The target is the ribosomal processing cysteine protease Prp from Spirochaetota.

Target sequence: MIKVIFIKKEKCNSTYAYNFIEISGHASYNSNISLPCAAISFLIQSVSGFLKLHNIEACQDDGDTCSFNLDKLKQFDPDLVDYFVFSLKLIARDFPDDINIIY

Starting nanobody, numbered sequentially along the chain: QVQLVETGGGLVQAGGSLRLSCATSGFTSDFYLEGWYRQAPGKERELVASISSNGRIGYADSVKGRFTISRDNAKNTISLEMNSLKPDDTAVYYCNIDDIYKVNGQNWGQGTQVTVSS

Modelled complex:
């Protein structure tokens, strides 16, 4: 089970109801790489890699949980926030038994 | 204005059944994720069951085989059939529909209490 948690941490002055996204967990065990795991992993790595390319420190990865600071992402590029959130929800729509969206 | 109206909550004995319904009005997106969440006292809110705009269904492990989500597109209504209820299922149940086109696309019902006594 992959958990995608939308969290309001600290005082948020953004138009969003949340300012952090935390992604953790694994889809179905005992198989090859699962499609939902591959899709989520690609999205995380592509966004975090793009941020590193631009020297933007808006994500942290402790090996178990990837955390994205949406306030910092928005300061860099608000369209990237829209893309990231849309893409997470799009993957979850296709794999609702493997990905839990939590608010 | 989007409105979600939950019905069907109540008090039931352990092993019993309930059927929750959620009627949605004013929602116009064809790209969404819809479902049921619950929150028990002192616990975090958890996803119970979901149904997406393309008809795919997901369940929390704790309810698989006991709960069934369904959607009636003509009535814009989702239902949660809850069987073999346990005291641990006691919570406020909320329906939600999330417009995937929006960052803040979620819409919530008021919640309905489900109480399972032993």
């Amino acid at each position: 089970m992959i958990k995608v948690i939308f969290i309001k941490k600290e005082k948020c002055n953004s138009t969003y109801a949340y300012n952090f996204i935390e992604i953790s967990g694994h889809a179905s065990y005992n198989s090859n790489i699962s499609l939902p795991c591959a899709a989520i992993s690609f999205l995380i790595q592509s966004v975090s890699g793009f941020l590193k390319l631009h020297n933007i420190e808006a994500c942290q990865d402790d090996g178990d949980t990837c955390s994205f600071n949406l306030d910092k992402l928005k300061q860099f590029d608000p369209d990237l926030v829209d893309y990231f959130v849309f893409s997470l929800k799009l993957i979850a729509r296709d794999f609702p038994d493997d990905i839990n969206i939590i608010y | 204005q989007v409105q979600l109206v939950e019905t069907g909550g109540g008090l039931v004995q352990a092993g019993g059944s309930l059927r929750l319904s959620c009627a949605t009005s004013g929602f116009t997106s064809d790209f969404y994720l819809e479902g049921w969440y619950r929150q028990a006292p002192g616990k975090e809110r958890e996803l119970v069951a979901s149904i997406s705009s393309n008809g795919r269904i997901g369940y929390a492990d704790s309810v698989k085989g006991r709960f069934t989500i369904s959607r009636d597109n003509a009535k814009n209504t989702i239902s949660l059939e809850m069987n073999s209820l346990k005291p641990d299922d006691t919570a406020v149940y909320y329906c939600n529909i999330d417009d995937i086109y929006k960052v803040n696309g979620q819409n919530w019902g008021q919640g309905t209490q489900v109480t399972v006594s032993s």

Every structure and effect on binding described here is a presumably reasonable guess from a computer model, not a measurement.

## Step 1: Leu33 and Tyr101

What does L33K+Y101F do, when the binder's Leu33 rests on the target's Ala92 and Arg93 and its Tyr101 grazes Phe86?

The pair is predicted to destabilize the complex and is dropped. Phe101 settles against Phe86, but Lys33 only brushes Ala92. A positive charge may be unwelcome beside the target's Arg93.

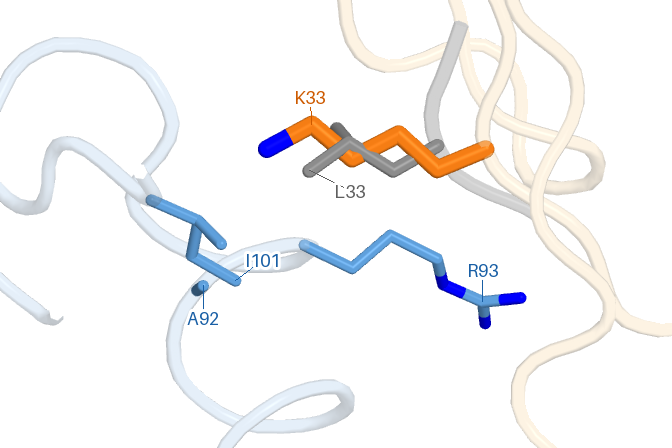
L33K near the target's Ala92, Arg93 and Ile101, with the old side chain gray, the new one orange and target residues blue. Here and below, any dashes link polar atoms that lie close in one sampled model; the text follows the consensus of the predictions, so the two can differ.

## Step 2: Gly58

The binder's Gly58, in CDR2, lightly touches the target's Pro96 and Asp97. What follows from G58S?

The predicted effect is strongly negative, and the model cannot place the binder reliably. Perhaps the loop, as it sits in this design, has trouble accommodating a side chain.

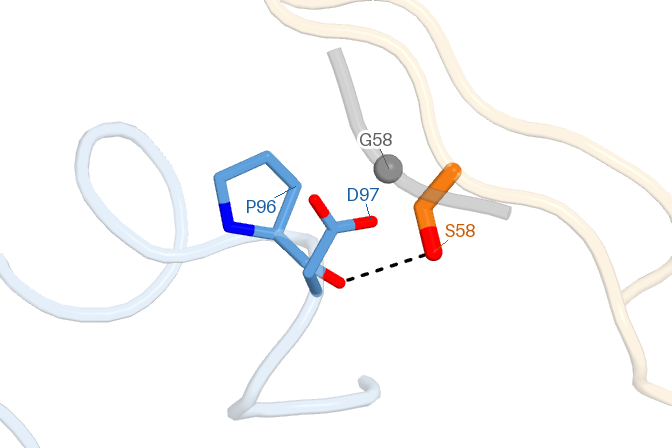
G58S beside the target's Pro96 and Asp97.

## Step 3: Ser52 and Tyr101

How does S52D+Y101G fare, given that the binder's Ser52 lies against the target's Arg93 and hydrogen-bonds to its backbone, while Tyr101 skims Phe86?

It is predicted to destabilize the complex greatly, leaving no dependable pose. Aspartate may be unable to replace serine's hydrogen bond, or glycine may loosen CDR3.

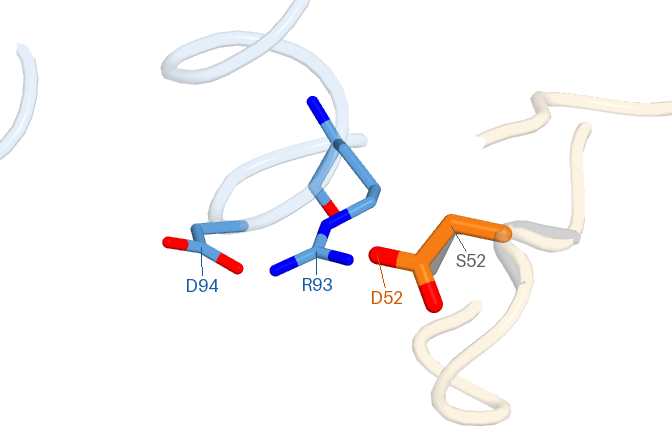
S52D near the target's Arg93 and Asp94, with the variant laid onto the earlier design's pose.

## Step 4: Ser53

The binder's Ser53 just reaches the target's Arg93. What does S53D change?

This mutation is predicted to stabilize the complex and enters the working design. Asp53 lies along Arg93 and forms a salt bridge with it. Pairing opposite charges probably explains the gain, even though the binder's Ile100 slips off Phe86.

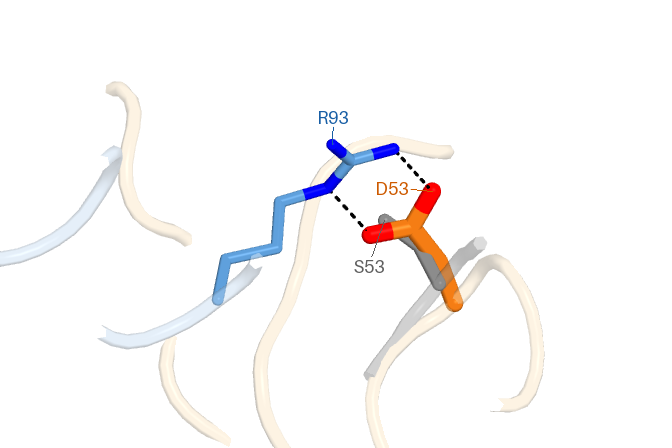
S53D and the target's Arg93.

## Step 5: Tyr101 and Asn104

The binder's Tyr101 now rests on the target's Phe86, and its Asn104 contacts Tyr16 and hydrogen-bonds to the backbone of Thr15 and Ala17. What about Y101F+N104G?

The predicted effect is negative. Phe101 keeps the contact with Phe86, whereas Gly104 holds nothing steadily, so the lost grip on this target loop is the likelier cause.

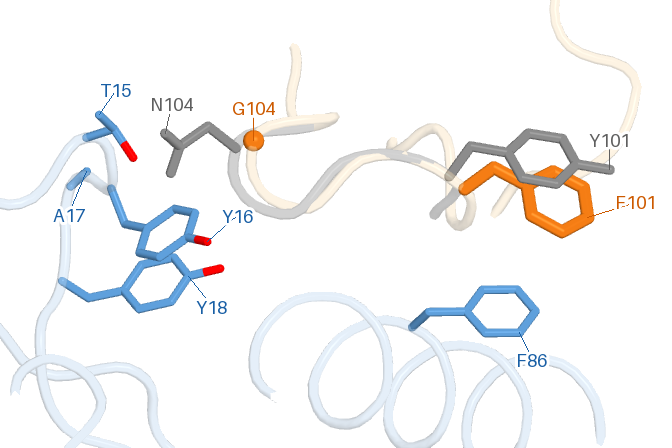
N104G and Y101F with the target's Thr15, Tyr16, Ala17, Tyr18 and Phe86.

## Step 6: Phe31 and Gly105

What comes of F31L+G105S, where the binder's Phe31 covers the target's Phe86, Leu90 and Arg93 and its Gly105 brushes Lys89?

The predicted effect is about neutral, and the working design stays as it is. Leu31 reaches the same partners, suggesting that an aromatic ring is unnecessary there. Ser105 makes no lasting contact, and the binder's Val103 shifts from Tyr16 and Tyr18 toward Phe86.

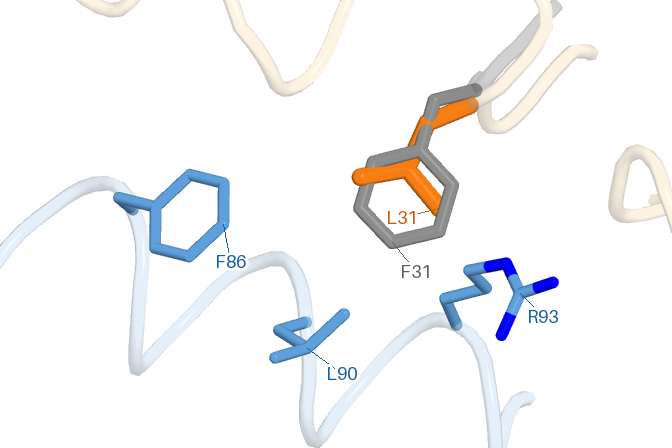
F31L against the target's Phe86, Leu90 and Arg93.

## Step 7: Leu33

In the working design, Leu33 only grazes the target's Ala92, Arg93 and Pro96. What happens with L33Y?

The mutation is predicted to destabilize the complex. Tyr33 presses on Ala92 and Arg93, while the binder's Gln106 loses its hydrogen bond to the target's Tyr103. The contacts offer no clear explanation, though the ring may be too bulky.

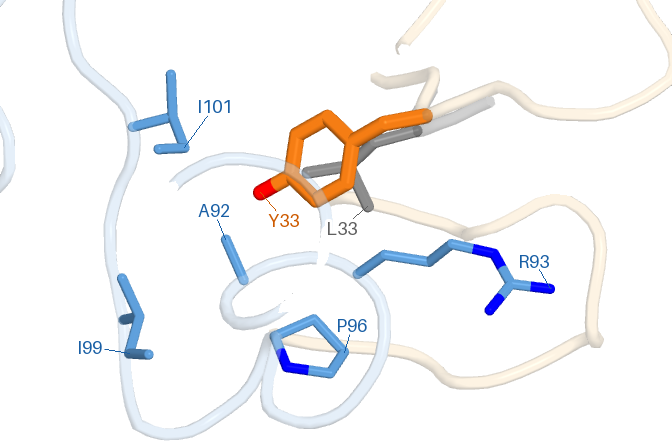
L33Y among the target's Ala92, Arg93, Pro96, Ile99 and Ile101.

## Step 8: Asp53 and Ile100

The binder's Asp53 pairs with the target's Arg93, and its Ile100 lies across Lys89, Leu90 and Arg93. How does D53I+I100E turn out?

A large destabilization is predicted. Ile53 hardly reaches Arg93, Glu100 retains only Lys89, and the binder's Tyr59 and Lys64 release Asp97. Losing a salt bridge and a hydrophobic contact on the same helix probably adds up.

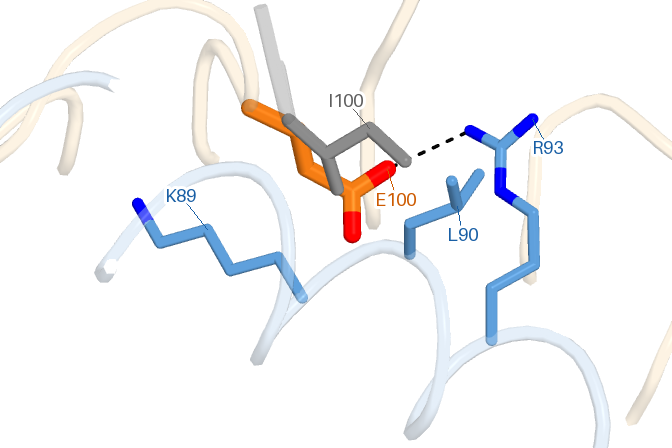
I100E with the target's Lys89, Leu90 and Arg93.

## Step 9: Arg56

The binder's Arg56 leans on the target's Asp94 and Pro96, holding Asp94 by a salt bridge and a hydrogen bond to its backbone. What does R56V do?

Its predicted effect is negative. Val56 keeps only Pro96, presumably because a short, uncharged side chain has nothing to offer the acidic Asp94.

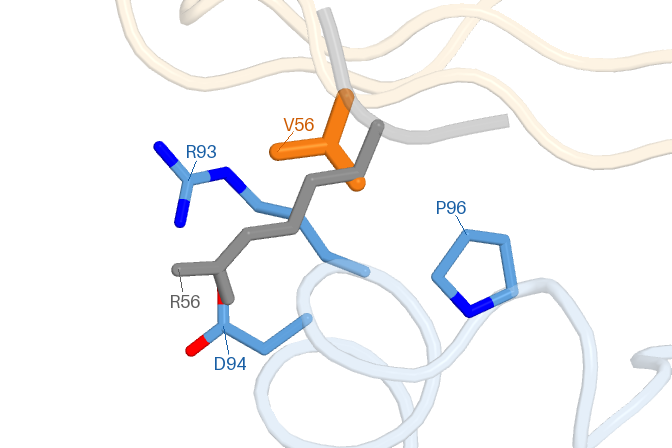
R56V near the target's Arg93, Asp94 and Pro96.

## Step 10: Gly58

What does G58P make of the binder's light contact with the target's Pro96 and Asp97?

It is predicted to destabilize the complex severely, and no trustworthy pose emerges. Proline restricts the backbone and removes its amide hydrogen, which may distort this stretch of CDR2.

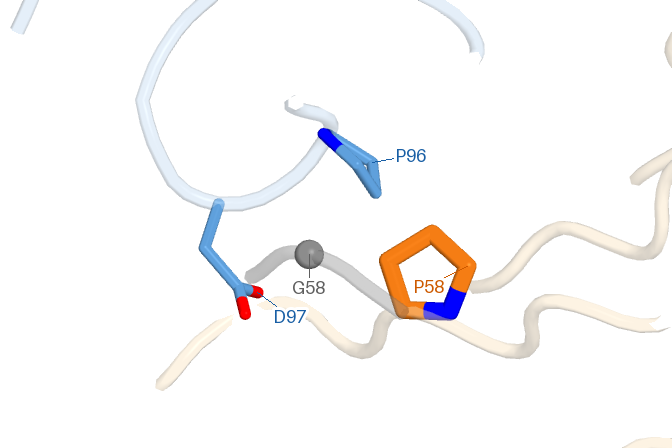
G58P beside the target's Pro96 and Asp97.

## Step 11: Asp53 and Ile100

What is the result of D53S+I100K, which replaces the binder's salt bridge to the target's Arg93 and the isoleucine lying on Lys89, Leu90 and Arg93?

The predicted effect is strongly negative, and the binder's placement becomes uncertain. The starting design docks with Ser53, so suspicion falls on Lys100, which would bring a positive charge close to the target's Lys89 and Arg93.

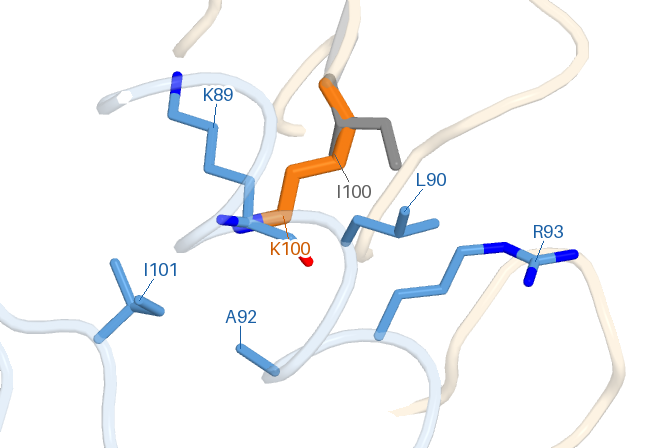
I100K near the target's Lys89, Leu90 and Arg93, with the variant laid onto the earlier design's pose.

## Step 12: Phe31

The binder's Phe31 still sits on the target's Phe86, Leu90 and Arg93. How does F31E compare?

Predicted stability is essentially unchanged, and the mutation is not kept. Glu31 gives up the hydrophobic contacts but forms a salt bridge with Arg93, apparently an even trade.

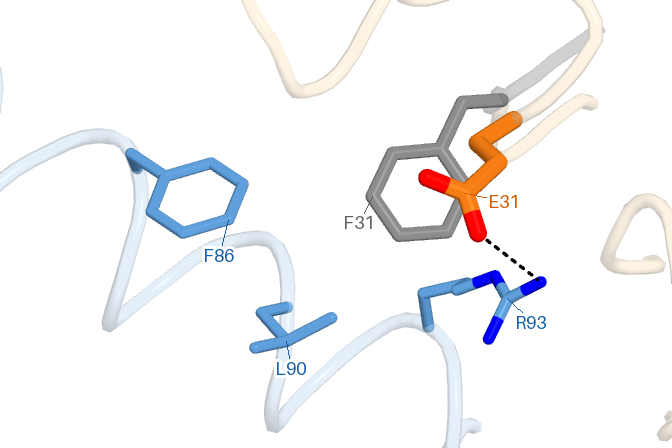
F31E with the target's Phe86, Leu90 and Arg93.

## Step 13: Phe31 and Glu34

And F31L+E34S, which changes that same ring on the target's Phe86, Leu90 and Arg93 along with a binder glutamate that has no steady target contact?

The pair is predicted to stabilize the complex, and both join the working design. Leu31 keeps the ring's partners, Ser34 stays clear of the target, and the binder's Ile100 regains Phe86. These contacts do not readily explain the gain. Step 6 hints that E34S matters, but it is never tested alone.

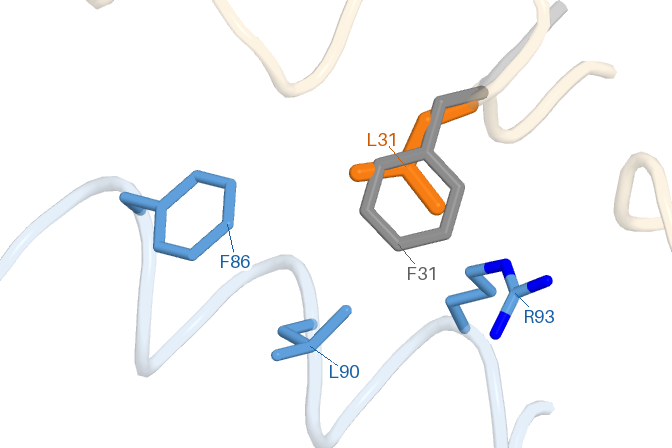
F31L next to the target's Phe86, Leu90 and Arg93.

## Step 14: Gly58

With the binder's Gly58 still skimming the target's Pro96 and Asp97, what does G58L bring?

The predicted effect is strongly negative. Leu58 contacts the target's Pro96 and Asn100, but the binder's Leu47 loses Asn100 and its Ser52 lets go of Arg93. The bulky side chain seems to displace its neighbors.

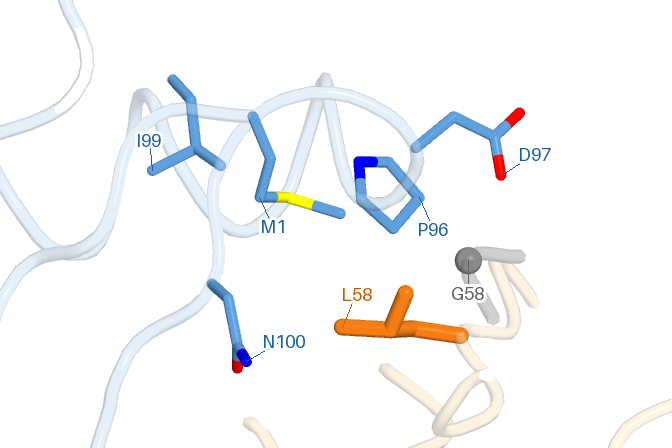
G58L among the target's Met1, Pro96, Asp97, Ile99 and Asn100.

## Step 15: Asn54, Arg56 and Gly105

The binder's Asn54 touches the target's Arg93 and hydrogen-bonds to Asp94, Arg56 holds Asp94 and Pro96, and Gly105 grazes Lys89. What follows from N54S+R56K+G105F?

Together they are predicted to destabilize the complex. Lys56 preserves the salt bridge, but both hydrogen bonds to Asp94 disappear, Ser54 scarcely meets Arg93, and Phe105 finds no steady partner. A looser hold by CDR2 is a plausible cause.

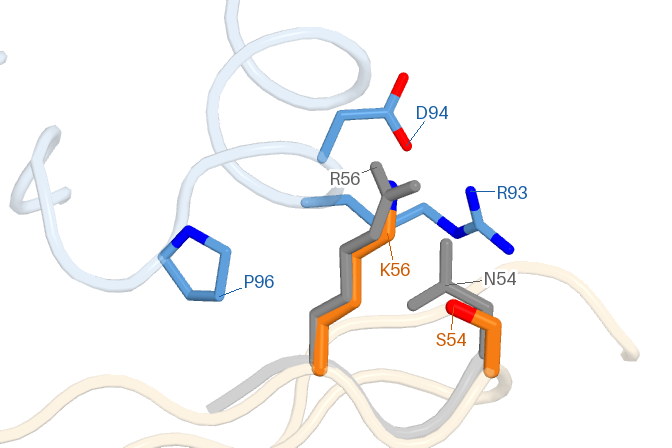
R56K and N54S with the target's Arg93, Asp94 and Pro96.

## Step 16: Leu31, Tyr59 and Val103

The binder's Leu31 covers the target's Phe86, Leu90 and Arg93, and its Tyr59 backbone bonds to Asp97. Its Val103 nestles among Tyr16, Tyr18, Asp82 and Val85, with backbone bonds to Tyr18 and Lys89. How does L31I+Y59W+V103I fare?

The predicted effect is negative. Ile31 retains only Arg93, Trp59 just brushes Met1 and Asp97, and Ile103 keeps only Tyr16 and Asp82. Each position loses contacts, so none can be singled out.

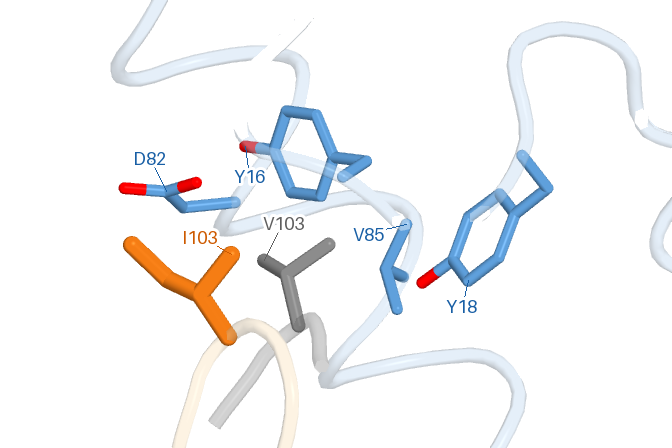
V103I with the target's Tyr16, Tyr18, Asp82 and Val85.

## Step 17: Asp53 and Tyr101

What happens under D53Y+Y101M, given the binder's salt bridge from Asp53 to the target's Arg93 and the contact of its Tyr101 with Phe86?

The complex is predicted to be much less stable. Tyr53 and Met101 touch the same partners, but the salt bridge is gone and the binder's Ser52, Asn54 and Ile100 lose contacts with Arg93. The missing charge is a likely contributor.

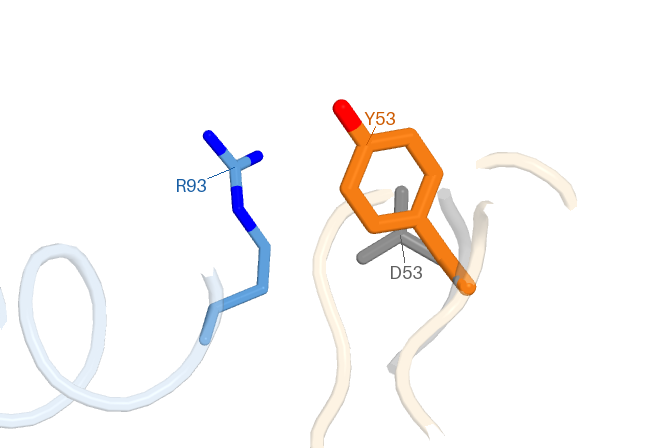
D53Y and the target's Arg93.

## Step 18: Ile57, Gly58 and Asn104

The binder's Ile57 and Gly58 graze the target's Pro96 and Asp97, while its Asn104 touches Tyr16 and bonds to the backbone of Thr15 and Ala17. What does I57T+G58S+N104D do?

It is predicted to stabilize the complex, and all three mutations are kept. Thr57 remains peripheral, Ser58 rests on Pro96 and hydrogen-bonds to its backbone, and Asp104 lies against Tyr16 and Ala17, keeping the bond to Ala17. Serine's new bond may help, but G58S alone fares badly in step 2, so its value seems to depend on the surrounding sequence.

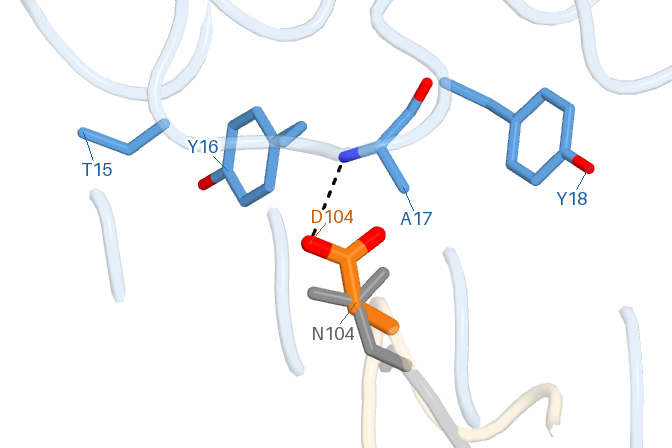
N104D with the target's Thr15, Tyr16, Ala17 and Tyr18.

## The final design

The best design overall carries F31L+E34S+S53D+I57T+G58S+N104D. Its interface is modelled with confidence, and it is predicted to form a far more stable complex than the starting nanobody.

Final sequence: QVQLVETGGGLVQAGGSLRLSCATSGFTSDLYLSGWYRQAPGKERELVASISDNGRTSYADSVKGRFTISRDNAKNTISLEMNSLKPDDTAVYYCNIDDIYKVDGQNWGQGTQVTVSS

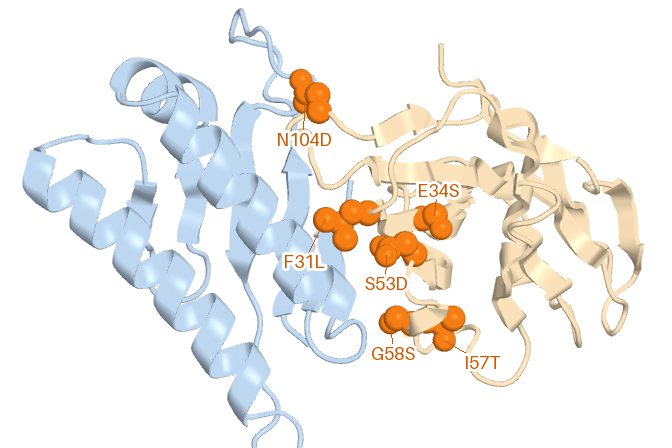
The whole final complex, with the target pale blue, the binder pale orange and the side chains that differ from the start as orange spheres.

## What this target wants

The predictions favor a binder built around the target's helix from Phe86 to Asp94. Arg93 suits an aspartate at binder position 53, and Asp94 suits Asn54 and the long, positive Arg56. The helix's nonpolar surface takes Leu31, Ile100 and Tyr101, although phenylalanine or glutamate also serves at 31. In every modelled complex described in full, the binder's Asp98 pairs with the target's Lys89.

At the edges, the predictions favor a compact valine at binder position 103 and an asparagine or aspartate at 104 that bonds to the target's backbone at Ala17. The framework's Tyr37, Leu47 and Trp108 meet the target's strand and tail from Asn100 to Tyr103. Position 58 does best small, as glycine or, in the final context, serine.

They disfavor proline or leucine at binder position 58, tyrosine at 33 and valine at 56. From combined mutations, and so less certainly, they also argue against lysine at 33, either charge at 100, glycine at 104 and giving up the negative charge at 53.